A tryptophan on a helix of the target, oligoribonuclease from Alkalilimnicola ehrlichii, is the landmark of the site, with acidic residues close by. The binder is a helical miniprotein of 63 residues. All structures and effects on binding described here are computed, not measured.

Target sequence: MGFSEHNLVWLDLEMTGLDPDTDRIIEIATLVTDSQLNILAEGPVLAVRQSEQALAAMDEWNTRTHGESGLIERVRASHLDEAAAEAETLAFLRRWVPERASPMCGNSICQDRRFLYRYMPRLEAWFHYRNLDVSTLKLLANRWHPEVLQGFSKKATHQALEDIRESVAELRHYRAHFLRLPAAGAEGGGAAD

Starting binder sequence: MSFFENVSEGLAEVLRFFYENAEKFNERSERTFRYNAFKLAQTEEEEERVRKVLEYLREVRRR

Predicted starting complex, target first:
């Protein structure tokens, strides 16, 4: 159950802001699940070195948040530029998933993908072109079955790997309570009743 | 009426920060607010609360 084209790669970035033209990646984390959302491996959590000018340009919310989490200290101490962090991430992912097999999985992942396209283009191209965006299911649940949203809460930890674990847990929540799946384990295992 | 009642602790922190710094609200901080607040909002009540705070912040910016 290791390497498989059916494994899913989950990704989260922390950035200095939300505009890929002017803001920069400061942290990248990935993990791999199987198609049933069991975590198979947690990847490296990499702080990406950025200039003091880029860090000083953050708004007050991001300055406070990334300062309080300790991320800014890790960014300043990091020896990894964007290309090096990209290479380490790819080295991890290649042990678990073939090139272009996994969609990019996460929450609001299109935003992350825009940053990868610009600053980590080899990693961006390594994914299948589709996204698996958990926020799509949140949008549908809010419109069609809002009671599902009451059963899940987020901790807002501001740590990339924990945020990824929360995204996986959120998708598991929607699988259990929003999506209708065939009975697990056996075709006739009491499901008719 | 407090904009921060009956919402998650994480969402309340975001709403309070931006509300208390409304005079500094601009195009960049609006993007930051919307991303963080809507990411944390889970219920219709929480999403409506985010929209009300956003409306207030935009009104203050116009002044």
């Amino acid at each position: 159950m290791g390497f498989s084209e059916h494994n899913l790669v989950w990704l989260d970035l922390e950035m200095t802001g939300l505009d890929p033209d002017t803001d920069r990646i400061i942290e990248i984390a990935t993990l791999v699940t199987d198609s049933q959302l069991n975590i198979l491996a947690e990847g490296p959590v990499l702080a990406v070195r950025q200039s003091e000018q880029a860090l000083a340009a953050m708004d007050e919310w991001n300055t406070r948040t990334h300062g309080e989490s300790g991320l800014i200290e890790r960014v300043r101490a990091s020896h990894l530029d964007e290309a090096a962090a990209e290479a380490e991430t790819l080295a991890f992912l290649r042990r678990w998933v073939p090139e272009r097999a996994s969609p990019m999985c996460g929450n609001s992942i299109c935003q992350d993908r825009r940053f990868l396209y610009r600053y980590m283009p080899r990693l961006e191209a390594w994914f299948h072109y589709r996204n698996l965006d958990v926020s799509t299911l949140k949008l549908l649940a809010n419109r069609w079955h809002p009671e599902v949203l009451q059963g899940f809460s987020k901790k807002a930890t501001h740590q990339a790997l924990e945020d990824i674990r929360e995204s996986v847990a959120e998708l598991r929540h929607y699988r259990a309570h929003f999506l209708r799946l065939p009975a697990a384990g056996a075709e006739g295992g009491g499901a008719a009743d | 009426m407090s904009f921060f009642e009956n919402v998650s602790e994480g969402l309340a922190e975001v709403l309070r920060f931006f509300y208390e710094n409304a005079e500094k609200f601009n195009e960049r901080s609006e993007r930051t607010f919307r991303y963080n607040a809507f990411k944390l909002a889970q219920t219709e009540e929480e999403e409506e609360r985010v929209r009300k705070v956003l409306e207030y912040l935009r009104e203050v910016r116009r002044r």

At the start, binder Glu13, Val14, Phe17 and Phe18 of helix 1 and Thr32 and Asn36 of helix 2 gather around this tryptophan, target Trp61. The end of helix 2 and the following loop reach target Lys138, Gln150 and Lys154. Each variant mutates the running best, initially the starting binder.

The variant with F18H and K24H leaves computed binding about the same. In helix 1, binder His18 rests on target Trp61 as the phenylalanine did. In the following loop, His24 trades the lysine's salt bridge with target Glu60 for a hydrogen bond. Both contacts survive in some form, and neither mutation is kept.

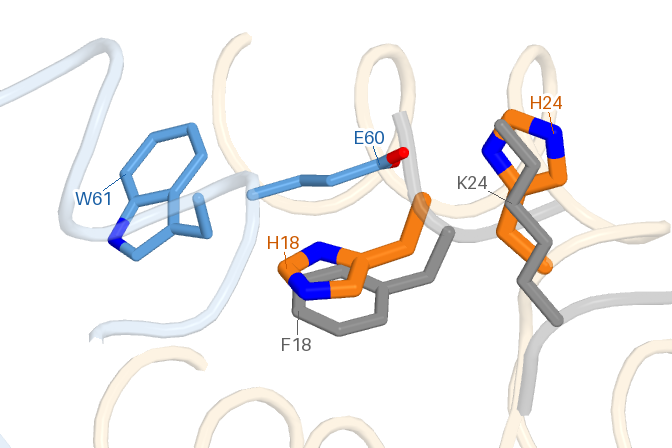
F18H and K24H beside target Glu60 and Trp61, with old side chains in gray, new ones in orange and target residues in blue. Here and below, any dashes link polar atoms that lie close in one sampled model; only those that persist from model to model count as bonds in the text.

With Y35F, predicted affinity holds steady. Either ring at this helix 2 position packs against target Leu18, suggesting that the hydroxyl contributes little. The binder retains Tyr35.

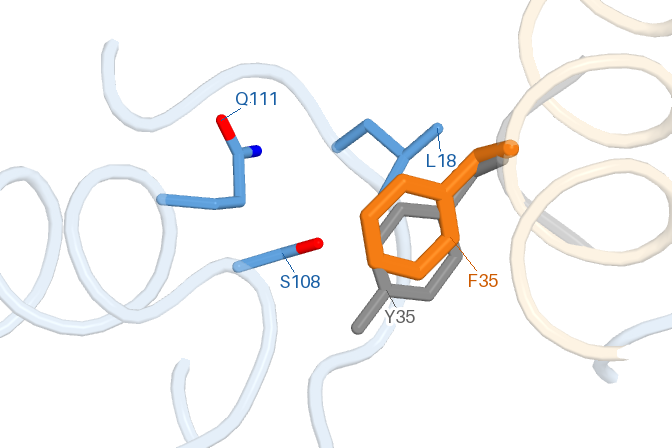
Y35F with target Leu18, Ser108 and Gln111.

N21R and K24R together make the modelled interaction stronger. Binder Asn21, in helix 1, only grazed target Glu60, whereas Arg21 forms a salt bridge with it, and Arg24 preserves the lysine's bridge. The added charge pairing plausibly outweighs the approach of Arg21 to the like-charged target Arg64. Binder Arg28 also gives up its bridge to target Asp23 and settles against Asp59. Both mutations enter the running best.

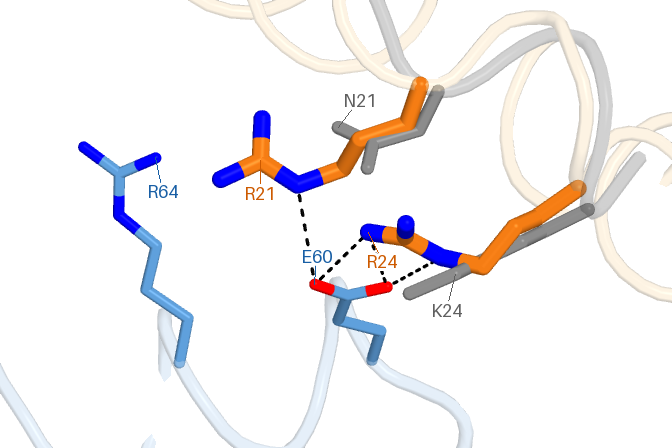
N21R and K24R with target Glu60 and Arg64.

Computed binding is essentially unchanged by G10S. The helix 1 glycine scarcely reached target Ala156, and the serine hydrogen-bonds to that residue's backbone. The new bond brings no evident benefit, so Gly10 stays.

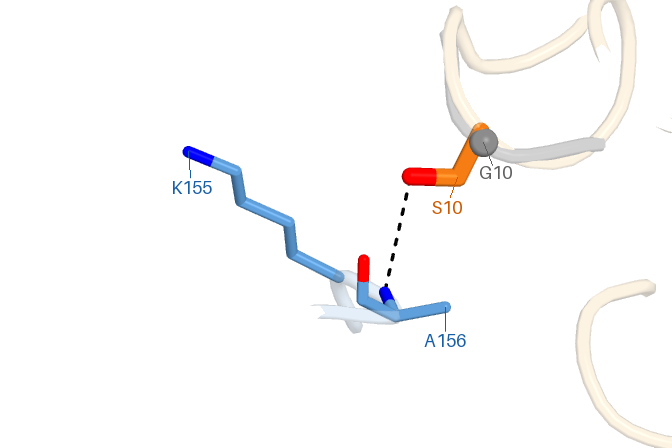
G10S with target Lys155 and Ala156.

Predicted affinity rises with F38D and L40F, both late in helix 2. In the running best, binder Phe38 only brushes target Lys138 and Leu40 has no stable contact. Asp38 makes a backbone hydrogen bond to Lys138, and the larger Phe40 reaches target Ala156. Binder Lys39 loses its own backbone bond to Lys138, while Asn36 gains a hydrogen bond to target Trp61 and Glu44 meets target Pro146. This region may seat better as a whole, though the two mutations cannot be credited separately. Both are carried forward.

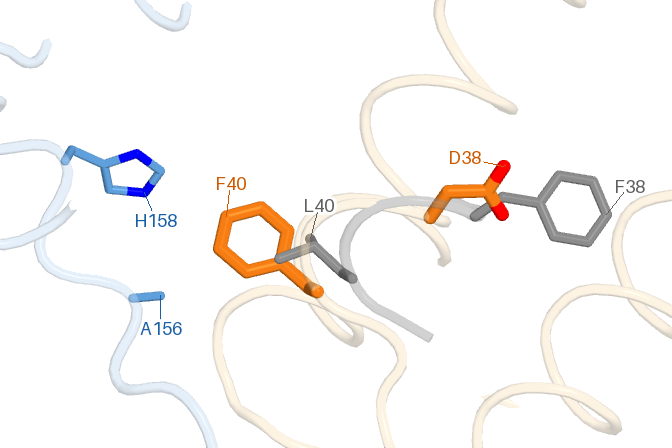
F38D and L40F with target Ala156 and His158.

Q42Y makes computed binding go up. In the loop after helix 2, binder Gln42 lay against target Phe152 and hydrogen-bonded to Tyr174. Tyr42 packs among target Lys138, Leu149, Phe152, Lys154 and Glu170, with hydrogen bonds to Lys154 and Glu170. Tyrosine appears to suit this mixed pocket, offering a ring to its nonpolar surfaces and a hydroxyl to its polar groups. Binder Phe40 now touches target Lys154 too. This variant becomes the running best.

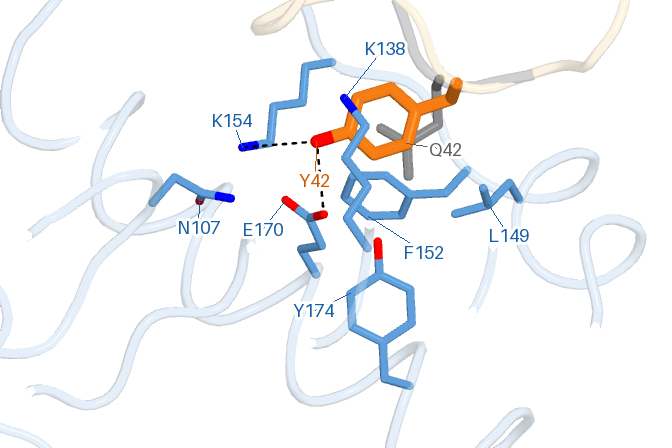
Q42Y among target Lys138, Leu149, Phe152, Lys154, Glu170 and Tyr174.

Pairing Y35F with E44R has no clear effect on predicted affinity. Binder Phe35 again lies on target Leu18, and Arg44, in helix 3, leans on target Pro146 as the glutamate did. Neither mutation is retained.

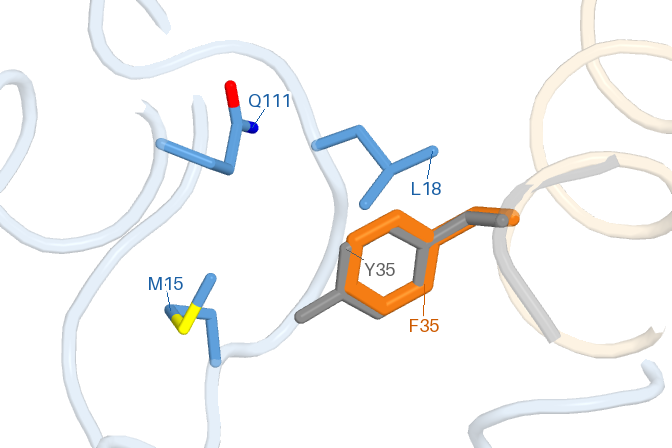
Y35F with target Met15, Leu18 and Gln111.

With R24E and R28N, the modelled interaction gets weaker. Binder Glu24 puts a negative charge beside target Glu60, where there was a salt bridge. In helix 2, the shorter Asn28 loses the arginine's hydrogen bond to the backbone of target Ala57 and hardly reaches Asp59, against which binder Thr32 also stops packing. Repulsion and lost reach may both contribute, and the arginines remain.

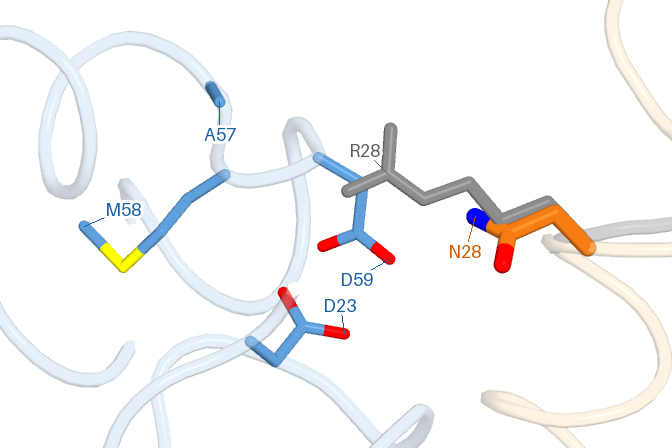
R28N with target Asp23, Ala57, Met58 and Asp59.

E44R alone leaves the modelled interaction much as it was. Packing on target Pro146 persists despite the charge reversal, so this contact seems indifferent to the side chain's tip. The binder keeps Glu44.

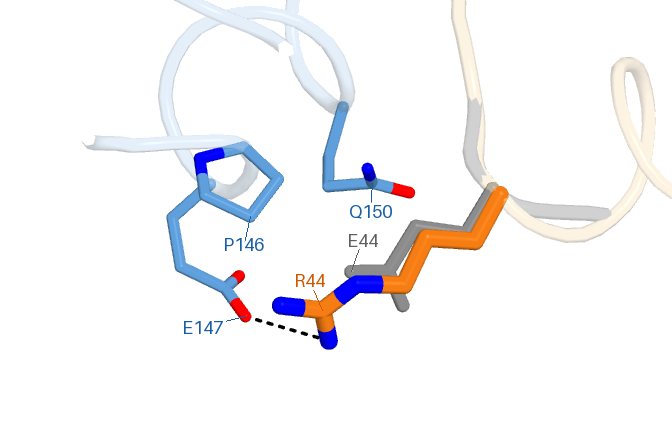
E44R with target Pro146, Glu147 and Gln150.

Combining G10S and E44R produces no appreciable shift in computed binding. Binder Ser10 again bonds to the backbone of target Ala156, and Arg44 now adds a salt bridge to target Glu147, but binder Tyr42 loses its hydrogen bond to target Lys154. These changes may cancel or may each be minor. The running best stands.

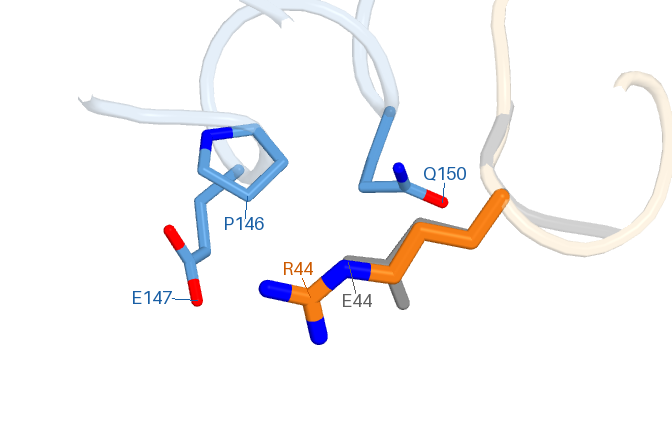
E44R beside target Pro146, Glu147 and Gln150.

Predicted affinity stays level with R31K and Y35W, both in helix 2. Binder Lys31 largely withdraws from target Leu18, on which the arginine was packing, while Trp35 extends from Leu18 to target Ser108 and Gln111. Binder Lys39 gains a salt bridge to target Asp163. The broader contact yields no net gain, and the pair is set aside.

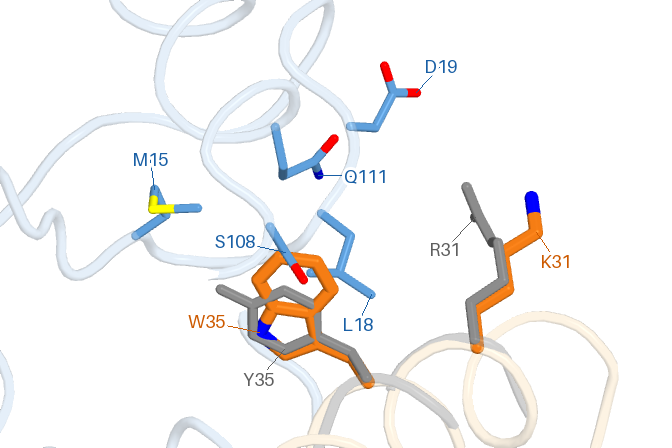
R31K and Y35W with target Leu18, Asp19, Ser108 and Gln111.

F17M with Y42L makes predicted affinity fall sharply. The variant cannot be placed reliably on the target, so its contacts are unknown. Binder Phe17 had covered target Glu60, Trp61 and Arg64, and Tyr42 had filled the pocket around target Phe152. Removing an aromatic ring from both regions plausibly explains the loss, and both rings stay.

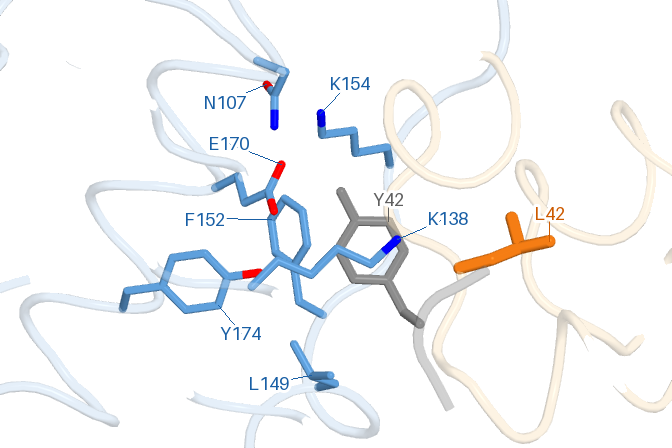
Y42L with target Lys138, Leu149, Phe152, Lys154 and Glu170.

Computed binding goes down steeply with G10K and N36D, and no trustworthy pose emerges. A lysine may crowd the spot near target Ala156 that accepts glycine or serine. Aspartate lacks the amide of binder Asn36, which packed on and hydrogen-bonded to target Trp61, and would bring a charge next to that ring. Either could be responsible, and neither is adopted.

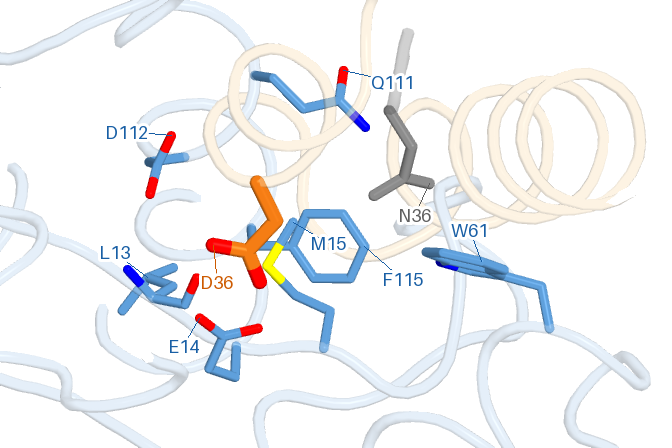
N36D laid onto the earlier design's pose, with target Glu14, Met15, Trp61, Gln111 and Asp112.

The modelled interaction weakens with F17H and R28Y. Binder His17 still packs on target Glu60 and Trp61 but meets Arg64 through a hydrogen bond instead. Tyr28 stays against target Asp59 without the bond to the Ala57 backbone. Binder Arg21 also loses its bridge to target Glu60, and Thr32 its packing on Asp59. The hold on this acidic stretch appears looser, and the variant is dropped.

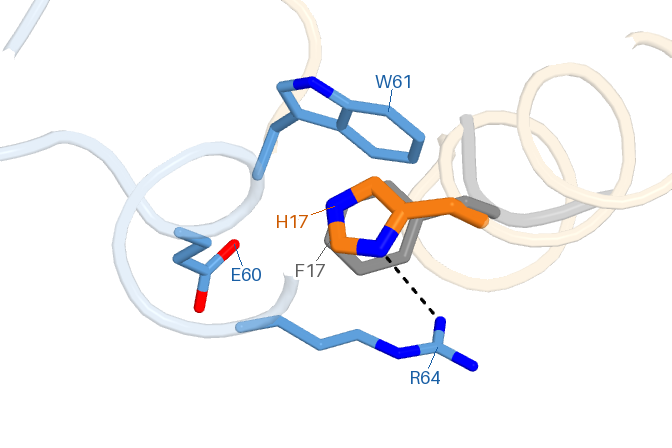
F17H with target Glu60, Trp61 and Arg64.

F17I and R28T bring a large fall in predicted affinity. Binder Ile17 touches only target Trp61, and Thr28 loses the bond to target Ala57 and barely reaches Asp59. Binder Val14 no longer packs on Trp61, nor does Asn36 bond to it. New contacts, including a salt bridge from binder Glu20 to target Arg64, evidently do not compensate. The smaller, branched side chains may unsettle the fit around Trp61, and are not kept.

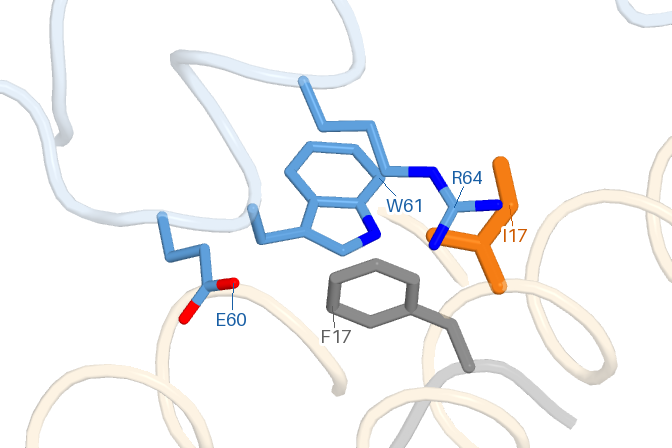
F17I beside target Glu60, Trp61 and Arg64.

With T43S and E47Q, computed binding shows no real change. In the loop, binder Ser43 rests on target Gln150 as the threonine did. In helix 3, Gln47 hydrogen-bonds to target Asn142, where the glutamate had no lasting contact. The extra bond seems to matter little, and the running best is unchanged.

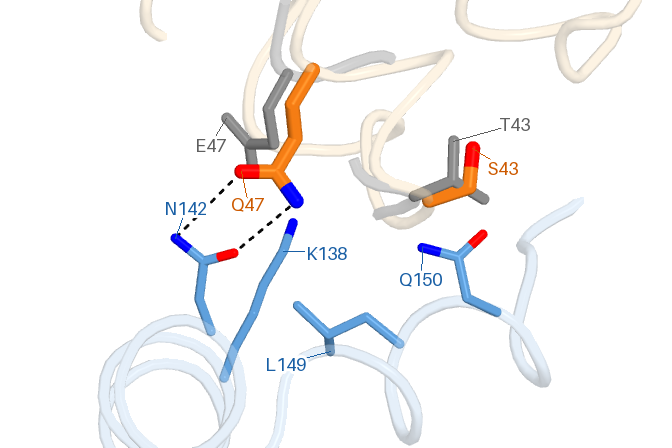
T43S and E47Q with target Lys138, Asn142, Leu149 and Gln150.

The best design overall carries N21R, K24R, F38D, L40F and Q42Y. Its predicted affinity is far above that of the starting binder, and its interface is modelled with confidence.

Final binder sequence: MSFFENVSEGLAEVLRFFYERAERFNERSERTFRYNADKFAYTEEEEERVRKVLEYLREVRRR

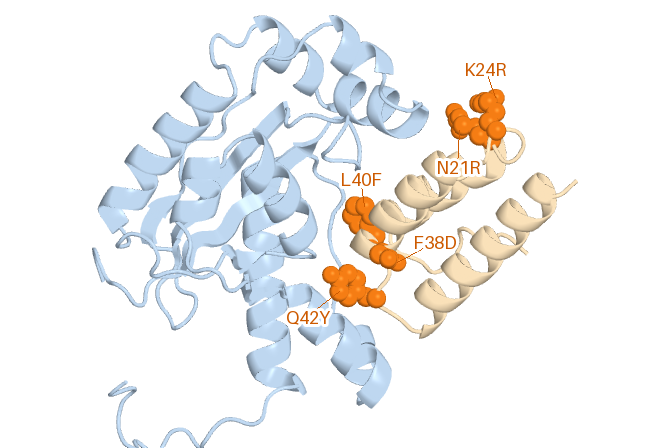
The final complex, with the target in pale blue, the binder in pale orange and side chains that differ from the start as orange spheres.

The predictions favor a binder that surrounds target Trp61 with nonpolar Val14, Phe17 and Phe18 and with neutral, polar Thr32 and Asn36. Along the acidic stretch at target Asp59 and Glu60, they favor long, positive side chains, here arginines at binder positions 21, 24 and 28. In the pocket between target Lys138 and Glu170, they favor tyrosine at binder position 42, the only gain traced to a single mutation, supported by the Asp38 and Phe40 pair.

Binder position 35 accepts each aromatic tried, and positions 43, 44 and 47 tolerate change without predicted benefit. The predictions argue against replacing binder Phe17 or Arg28, placing an acid at 24 or 36, putting lysine at 10, or reducing Tyr42 to leucine, although each warning rests on paired mutations.